# Shaping a nanobody for dynein light chain roadblock

The target is roadblock, a small light chain of the dynein motor complex.

Target sequence: MRDLPDNKAEVEETLKRIQSHKGVIGTMVVNAEGIPIRTTLDNSTTVQYAGLLHQLTMKARSTVRDIDPQNDLTFLRIRSKKHEIMVAPDKEYLLIVIQNPCE

Starting nanobody: QVQLQESGGGLVQAGGSLRLSCAASGRISSDTTMGWFRQAPGKEREFVAAVSVGSGTTYNADSVKGRFTISRDNAKNTVSLQMNSLKPEDTAVYYCAAQRINKSTGEVFTYWGQGTQVTVSS

Predicted complex (target, then binder):
């Protein structure tokens, strides 16, 4: 976030709106290197999730491009027994939302 | 403020082992996570391993799972990375990192060491 002073308020307001929705457990923003820069989750969960989800997203992006080089990943959704995790690439960042699967 | 100093880098043959250490100065609280990232020439910096100061829980990247072990010595305020079965693709500058969260703003602050070179020859 320190590297985004010109749109800090817009990003922060967006995260607050998302976090206020029923069923949202947490949100985070991760940079291109997989380093978390914003989070509503505790430290250990943030580190674990940022690393794992960054690696998975990079592989998904690679898969989409290998199937069609003219394409690119825009959204990744992972539904499991306990959670739904959504990853949206935005420029050089990943916006990550963790929520209940029933919404 | 946290200052981090890495040590233990160097040249090692493939299949060999190396142990990196990172000494932290300044305040380290139980909600801090410490760990290692690496950057090979021409590539993006990537996560290697981390340990939560409070819980002691460790995390490893898939590429090093089973070969690298992160550990922490509370008495010396250090984090170590034991690297076994080294491969030429492990060649990189290894950076120690410490992460803290500002609970009021959600900002994550990451403090970096200067980096230490690890070179694995065949």
């Amino acid at each position: 976030m320190r590297d985004l002073p010109d749109n800090k308020a817009e990003v922060e307001e967006t995260l607050k709106r998302i976090q206020s929705h029923k069923g949202v457990i947490g949100t985070m923003v991760v940079n291109a290197e997989g380093i978390p820069i914003r989070t509503t989750l505790d430290n250990s969960t943030t580190v674990q999730y940022a690393g794992l989800l960054h690696q998975l997203t990079m592989k998904a992006r690679s898969t989409v491009r290998d199937i069609d080089p003219q394409n690119d990943l825009t959204f990744l959704r992972i539904r499991s027994k306990k959670h739904e995790i959504m990853v949206a690439p935005d420029k050089e960042y990943l916006l990550i939302v963790i929520q209940n699967p029933c919404e | 403020q946290v200052q981090l100093q890495e040590s233990g880098g160097g040249l090692v043959q493939a299949g060999g082992s190396l142990r990196l250490s990172c000494a932290a100065s300044g305040r380290i609280s139980s909600d801090t996570t410490m760990g290692w990232f690496r950057q090979a020439p021409g590539k993006e910096r990537e996560f290697v391993a981390a340990v939560s100061v409070g819980s002691g829980t460790t995390y490893n990247a898939d590429s090093v799972k089973g070969r690298f072990t992160i550990s922490r010595d509370n008495a010396k305020n250090t984090v170590s990375l034991q690297m076994n079965s080294l491969k030429p693709e492990d060649t990189a500058v290894y950076y120690c990192a410490a992460q803290r969260i500002n609970k009021s703003t959600g900002e994550v602050f990451t403090y970096w060491g200067q980096g230490t070179q690890v070179t694995v020859s065949s």

The site comprises a strand (I37–T39), its flanking loops, and helical surfaces around K8–K16 and N43–Q55. The nanobody's CDR3 loop pairs with the strand, CDR1 and CDR2 face the latter helix, and the framework covers the target's E33 and I35.

All structures and outcomes here are computed predictions, with no experiment behind them. Numbering is sequential along each chain, not by an antibody scheme. Each candidate alters the nanobody and is compared with the working design, the best so far.

## The CDR3 and CDR1 loops

Problem: What does R100N/V108R/F109L do in CDR3?

Solution: It ranks far worse, with no reliable pose. V108 had nestled against the target's P36–T39, where a long, charged arginine may not fit, though the other substitutions could share the blame.

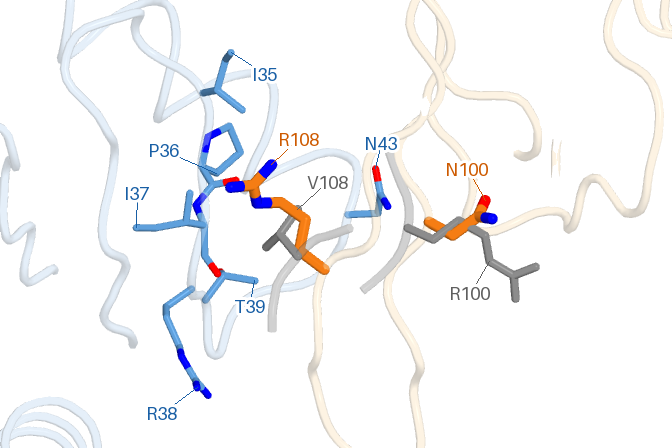
V108R and R100N overlaid on the earlier pose near target I35–T39 and N43, with old side chains gray, new ones orange and target residues blue. These views use one predicted model apiece and draw its polar contacts as dashes; the text counts only contacts that most of the models share.

Problem: How does T33V fare in CDR1?

Solution: It ranks better and becomes the working design. Threonine hydrogen-bonded to the target's N43 and touched V47; the similarly shaped valine packs against both, suggesting that this spot prefers a nonpolar group. The binder's S52 and Q99 also gain hydrogen bonds to target S44 and N43, respectively.

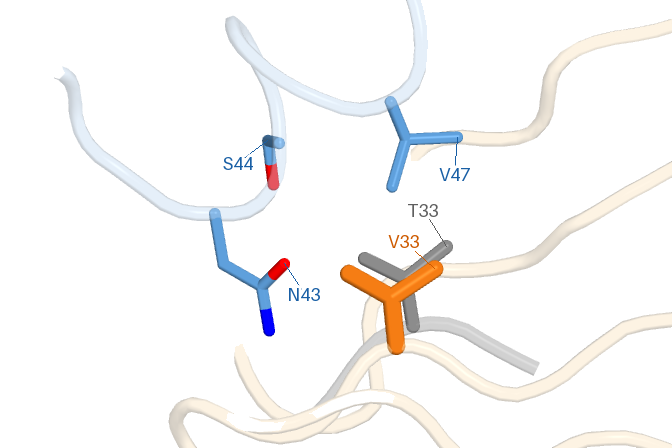
T33V beside target N43, S44 and V47.

Problem: What follows from Y59T/G106M/E107K, spanning CDR2 and CDR3?

Solution: Computed binding holds level, so nothing is kept. Methionine reaches the target's E12, L15 and K16, and T59 still meets Q48. Lysine brings positive charge near target R38, and the binder's S52 loses its hydrogen bond, so gains and losses may cancel.

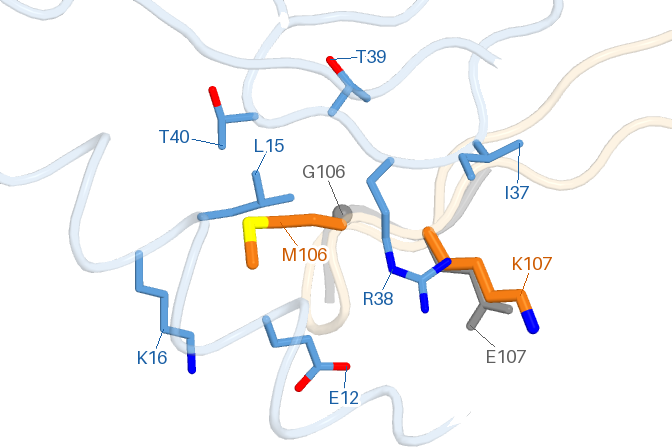
G106M and E107K with target E12, L15, K16 and I37–T40.

Problem: What about Y59T/T105L/G106M?

Solution: This candidate scores below the working design. Methionine again finds the helix, but T59 only grazes target Q48, and L105 scarcely reaches E12 and R38. The binder's Q99 loses its packing on target P36 and a hydrogen bond to N43, a plausible cost.

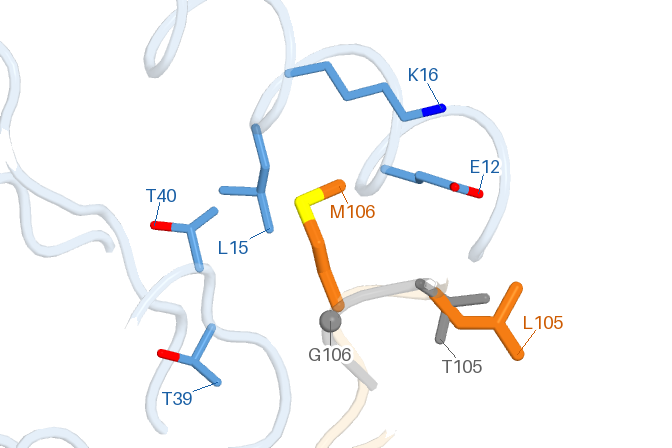
G106M and T105L near target E12, L15, K16, T39 and T40.

Problem: How does D31S/R100Q, in CDR1 and CDR3, compare?

Solution: It is a much poorer predicted binder and cannot be placed confidently. D31 bonded to target N43 through backbone, and R100 only brushed that residue, so contacts explain little. Either side chain might support the loops' shape.

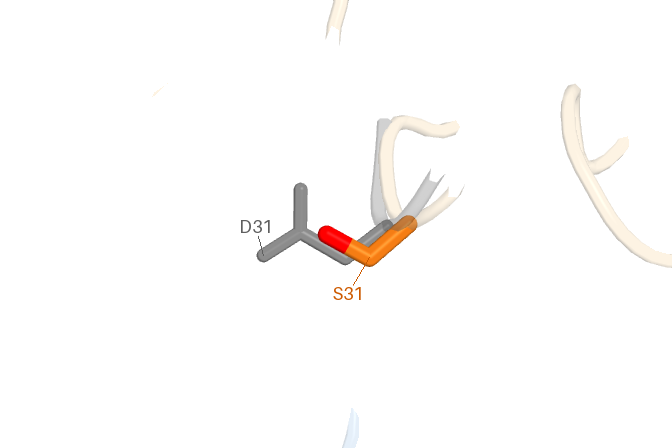
D31S overlaid on the earlier pose, with no target residue near enough to draw.

Problem: What does T105L do alone in CDR3?

Solution: Computed binding goes down. Threonine had no lasting contact, while leucine makes a backbone hydrogen bond to target R38. The binder's E107 gains a salt bridge there, and its R45 loses packing on target E33. These shifts do not clearly explain the decline.

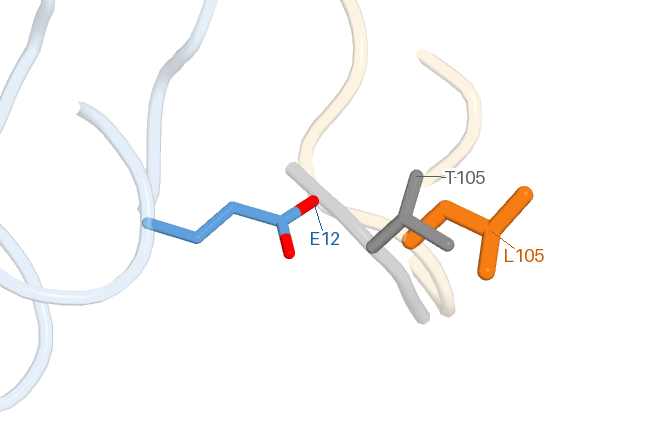
T105L near target E12.

Problem: How does D31F/Y59F/I101V, touching every CDR, rank?

Solution: Far worse, and its pose is uncertain. Position 31 trades charge for bulk, 59 loses a hydroxyl near target Q48, and 101 shrinks where it lay against T39 and N43. No single cause is isolated.

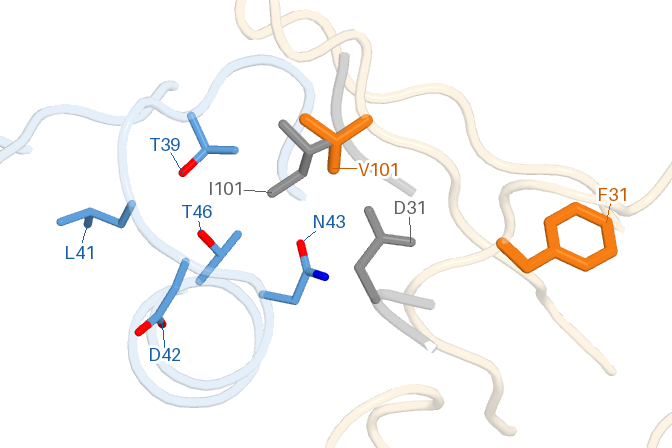
I101V and D31F with target T39, L41–N43 and T46.

Problem: What happens when E107K alone reverses a CDR3 charge?

Solution: The rank is essentially unchanged, and glutamate stays. Both side chains lie against target R38, suggesting that packing matters more here than charge.

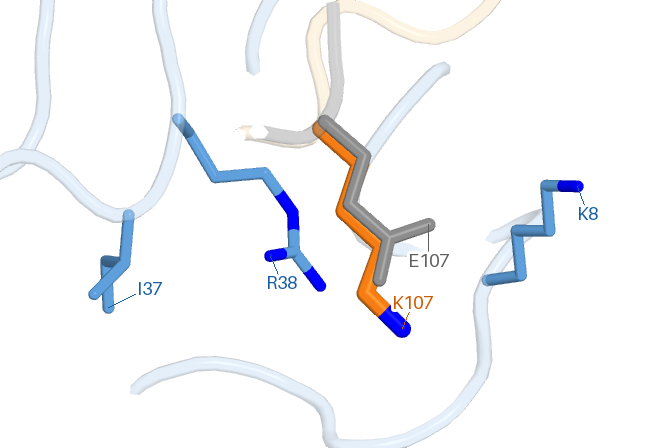
E107K beside target K8, I37 and R38.

## CDR2 and CDR3 against the helices

Problem: Where does Y59T/Q99F/G106M land?

Solution: It scores above the working design and replaces it. F99 keeps the contacts with target P36 and the backbone bond to N43, while adding nonpolar packing on V47. T59 hydrogen-bonds to target Q48 and touches L52, and M106 covers E12, L15 and K16. Y59T/G106M brought no gain in earlier combinations, which points toward phenylalanine without isolating it.

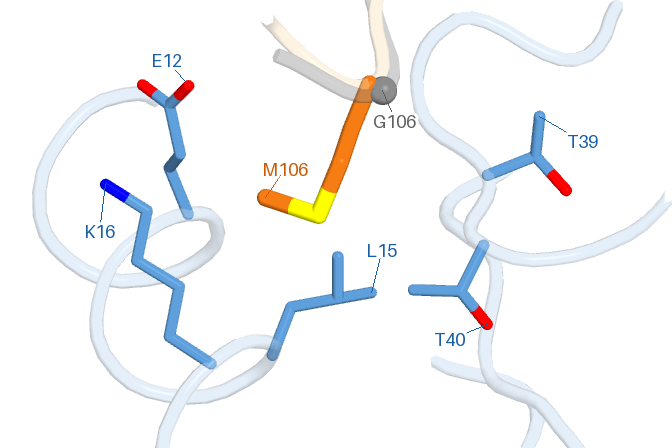
G106M against target E12, L15, K16, T39 and T40.

Problem: What comes of M106G/V108A in CDR3?

Solution: Computed binding falls sharply. Backbone bonds to the target's strand survive, but glycine leaves the helix and alanine loses P36, R38 and T39. The binder's T59 and F99 also lose hydrogen bonds. Earlier working designs managed with G106, so the smaller side chain at 108 is the likelier cause.

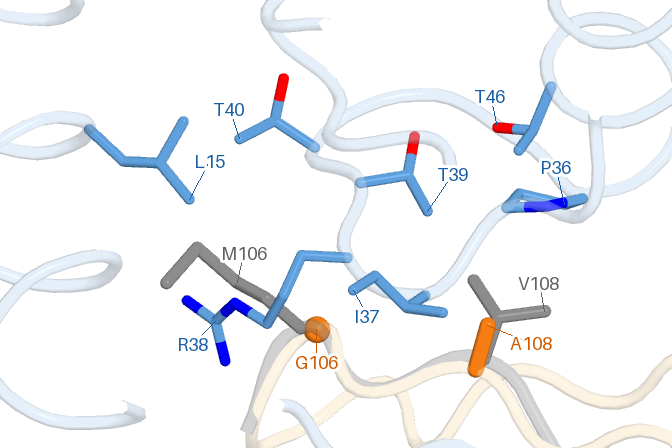
M106G and V108A with target L15, P36–T40 and T46.

Problem: How does S55T/T57S/T59N fare in CDR2?

Solution: It ties and is set aside. Positions 55 and 57 hardly engage the target in either form. N59 still rests on target Q48 but loses the hydrogen bond and L52, suggesting those are dispensable.

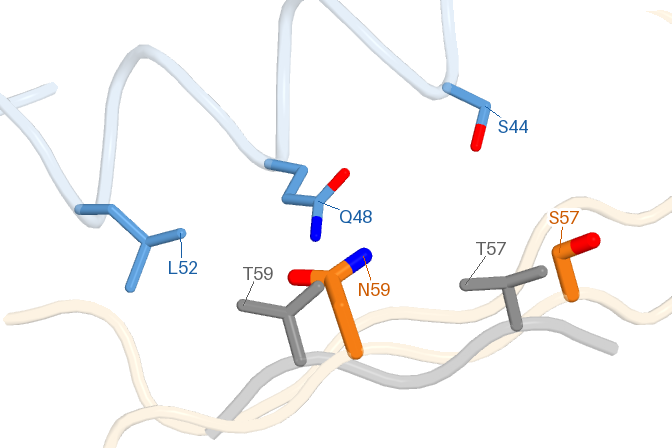
T59N and T57S near target S44, Q48 and L52.

Problem: And F99I/I101T/M106G, all in CDR3?

Solution: It ranks about the same and is not adopted. I99 retains target V47 but not P36, T101 gives up T39 and hydrogen-bonds to N43, and G106 leaves the helix. The new bond may offset the lost packing.

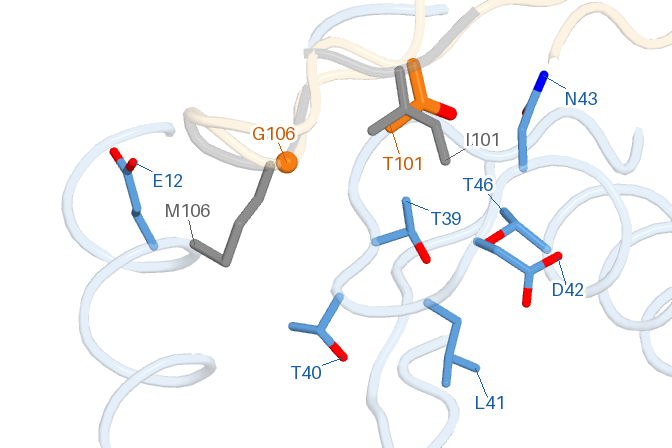
M106G and I101T with target E12, T39–N43 and T46.

Problem: What does T59Y/I101L/M106G do across CDR2 and CDR3?

Solution: Computed binding barely moves, and the working design stands. Y59 keeps only its packing on target Q48, and G106 only its backbone bond to T39. Leucine adds target D42 to the T39 and N43 that isoleucine covered, perhaps compensating.

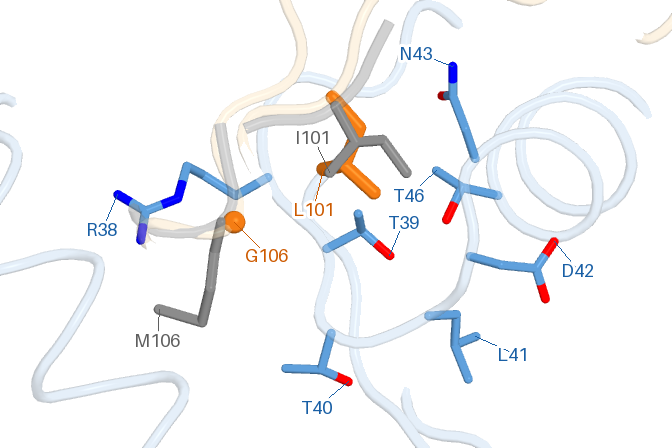
M106G and I101L with target R38–N43 and T46.

## The strand and its surroundings

Problem: How does V108W compare in CDR3?

Solution: It scores far below the working design, without a dependable pose. Tryptophan probably overfills valine's niche along target P36–T39, disturbing the backbone pairing with I37. Together with the arginine and alanine candidates, this suggests a tight size requirement.

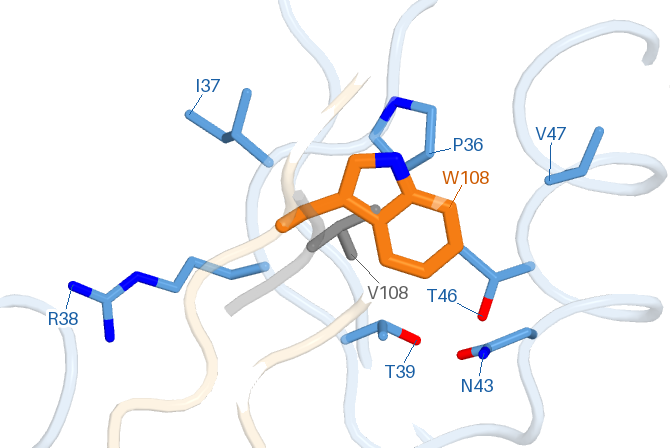
V108W among target P36–T39, N43, T46 and V47.

Problem: What results from F99R/T105S in CDR3?

Solution: A far poorer predicted binder, with no settled placement. T105 was peripheral, whereas F99 covered the target's nonpolar P36 and V47. Burying a charge there is the likelier problem, although arginine is not tried alone.

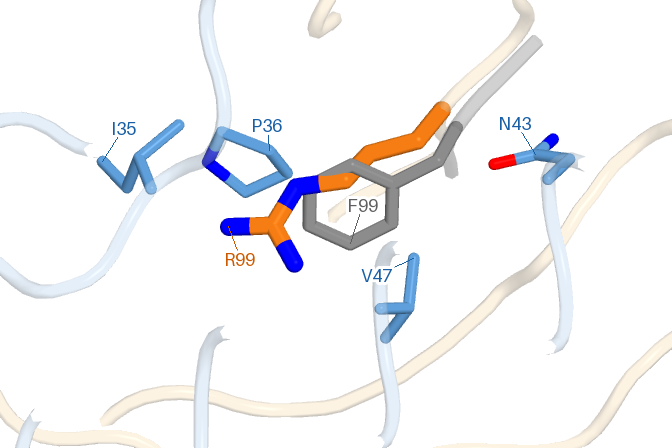
F99R near target I35, P36, N43 and V47.

Problem: What if V33T/T59Y/M106G restores starting residues in every CDR?

Solution: It ranks worse. T33 hydrogen-bonds to target N43 and S44, and Y59 to S44, while G106 gives up the helix. T59Y/M106G was tolerated alongside I101L, so this fits a preference for valine at 33, despite threonine's extra bonds.

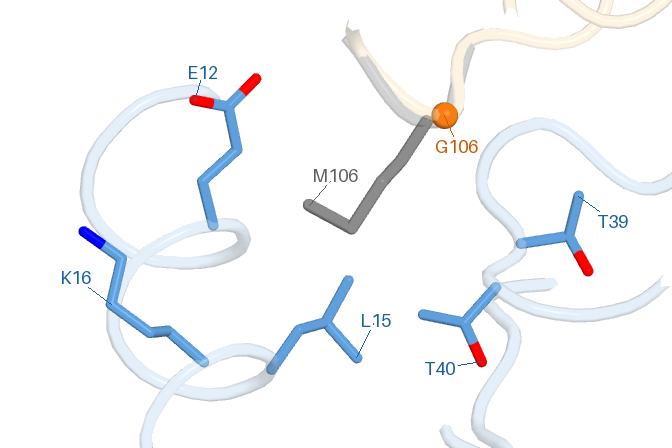
M106G beside target E12, L15, K16, T39 and T40.

Problem: How does T57S/I101L fare in CDR2 and CDR3?

Solution: Computed binding goes up, and both substitutions are carried forward. Position 57 only skims target S44 before and after, while leucine again extends to D42. Its different branching may fit that loop better, but serine's share is unknown.

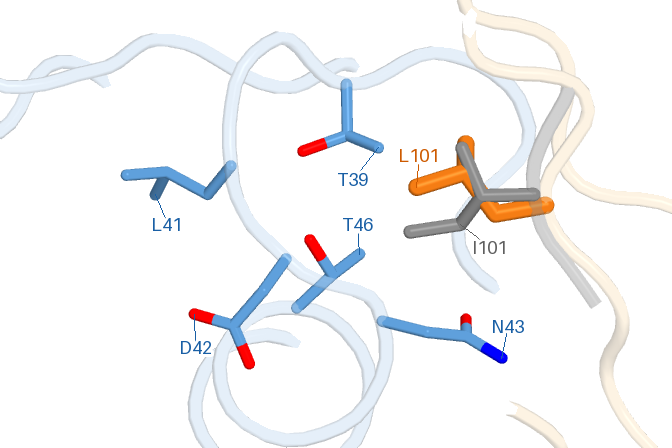
I101L against target T39, L41–N43 and T46.

Problem: What does T105L/E107K/T110S do in CDR3?

Solution: It ranks better and becomes the working design. Position 105 remains marginal, S110 loosens from target I35, and K107 still packs on R38 but replaces salt bridges to K8 and R38 with like-charge proximity. The contacts do not explain the gain, and neither T105L nor E107K helped alone in an earlier design.

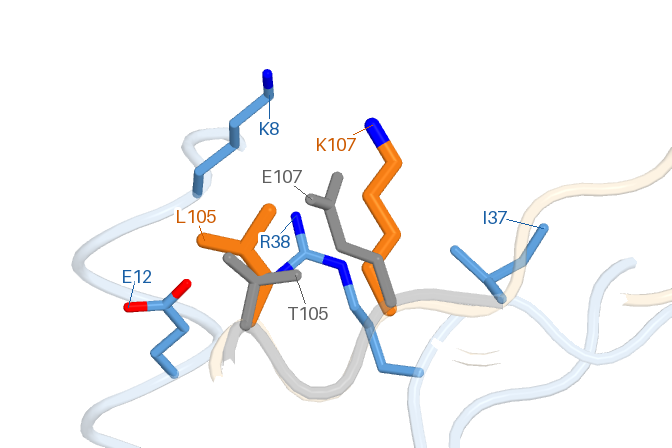
E107K and T105L near target K8, E12, I37 and R38.

Problem: Where does T59L/F99Y/K107Y, in CDR2 and CDR3, rank?

Solution: Far below the working design, with no trustworthy pose. Leucine cannot make threonine's hydrogen bond to target Q48, Y99 adds a hydroxyl to the ring that covered P36 and V47, and Y107 replaces a flexible chain beside R38. Any of these could contribute.

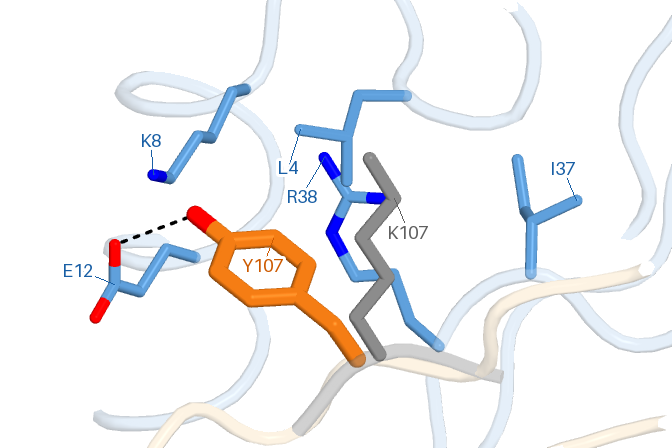
K107Y near target L4, K8, E12, I37 and R38.

## What the target wants

The best design carries T33V/T57S/Y59T/Q99F/I101L/T105L/G106M/E107K/T110S. It ranks far better than the start, with a confidently predicted interface.

Final nanobody: QVQLQESGGGLVQAGGSLRLSCAASGRISSDTVMGWFRQAPGKEREFVAAVSVGSGSTTNADSVKGRFTISRDNAKNTVSLQMNSLKPEDTAVYYCAAFRLNKSLMKVFSYWGQGTQVTVSS

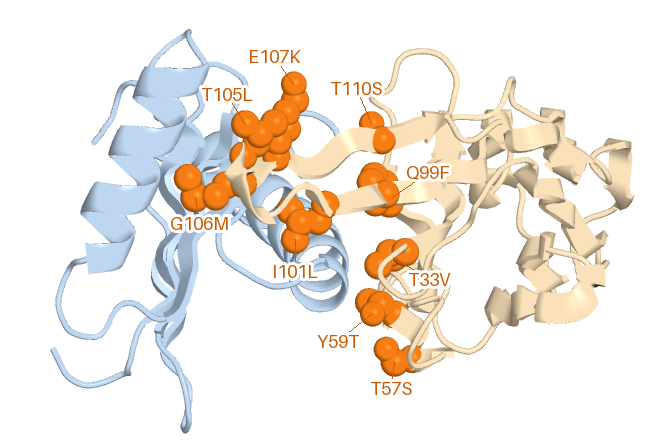
The final complex, with the target pale blue, the binder pale orange and side chains that differ from the start as orange spheres.

The predictions favor a CDR3 whose backbone pairs with target I37 and T39 through positions 108 and 106, with compact valine at 108. They favor nonpolar side chains around the target's N43: valine at 33, phenylalanine at 99 and leucine at 101, though only valine's benefit is isolated. Methionine at 106 and threonine at 59 add helix contacts but appear replaceable, and 107 accepts either charge. Throughout the gains, the framework's F37 and W112 remain to cover target I35, and its R45 to meet E33.

The modelled results argue against enlarging position 108, and probably against shrinking it or placing a charge at 99. D31 and R100 are safest left alone, since every candidate altering either ranks far worse, though always alongside other substitutions.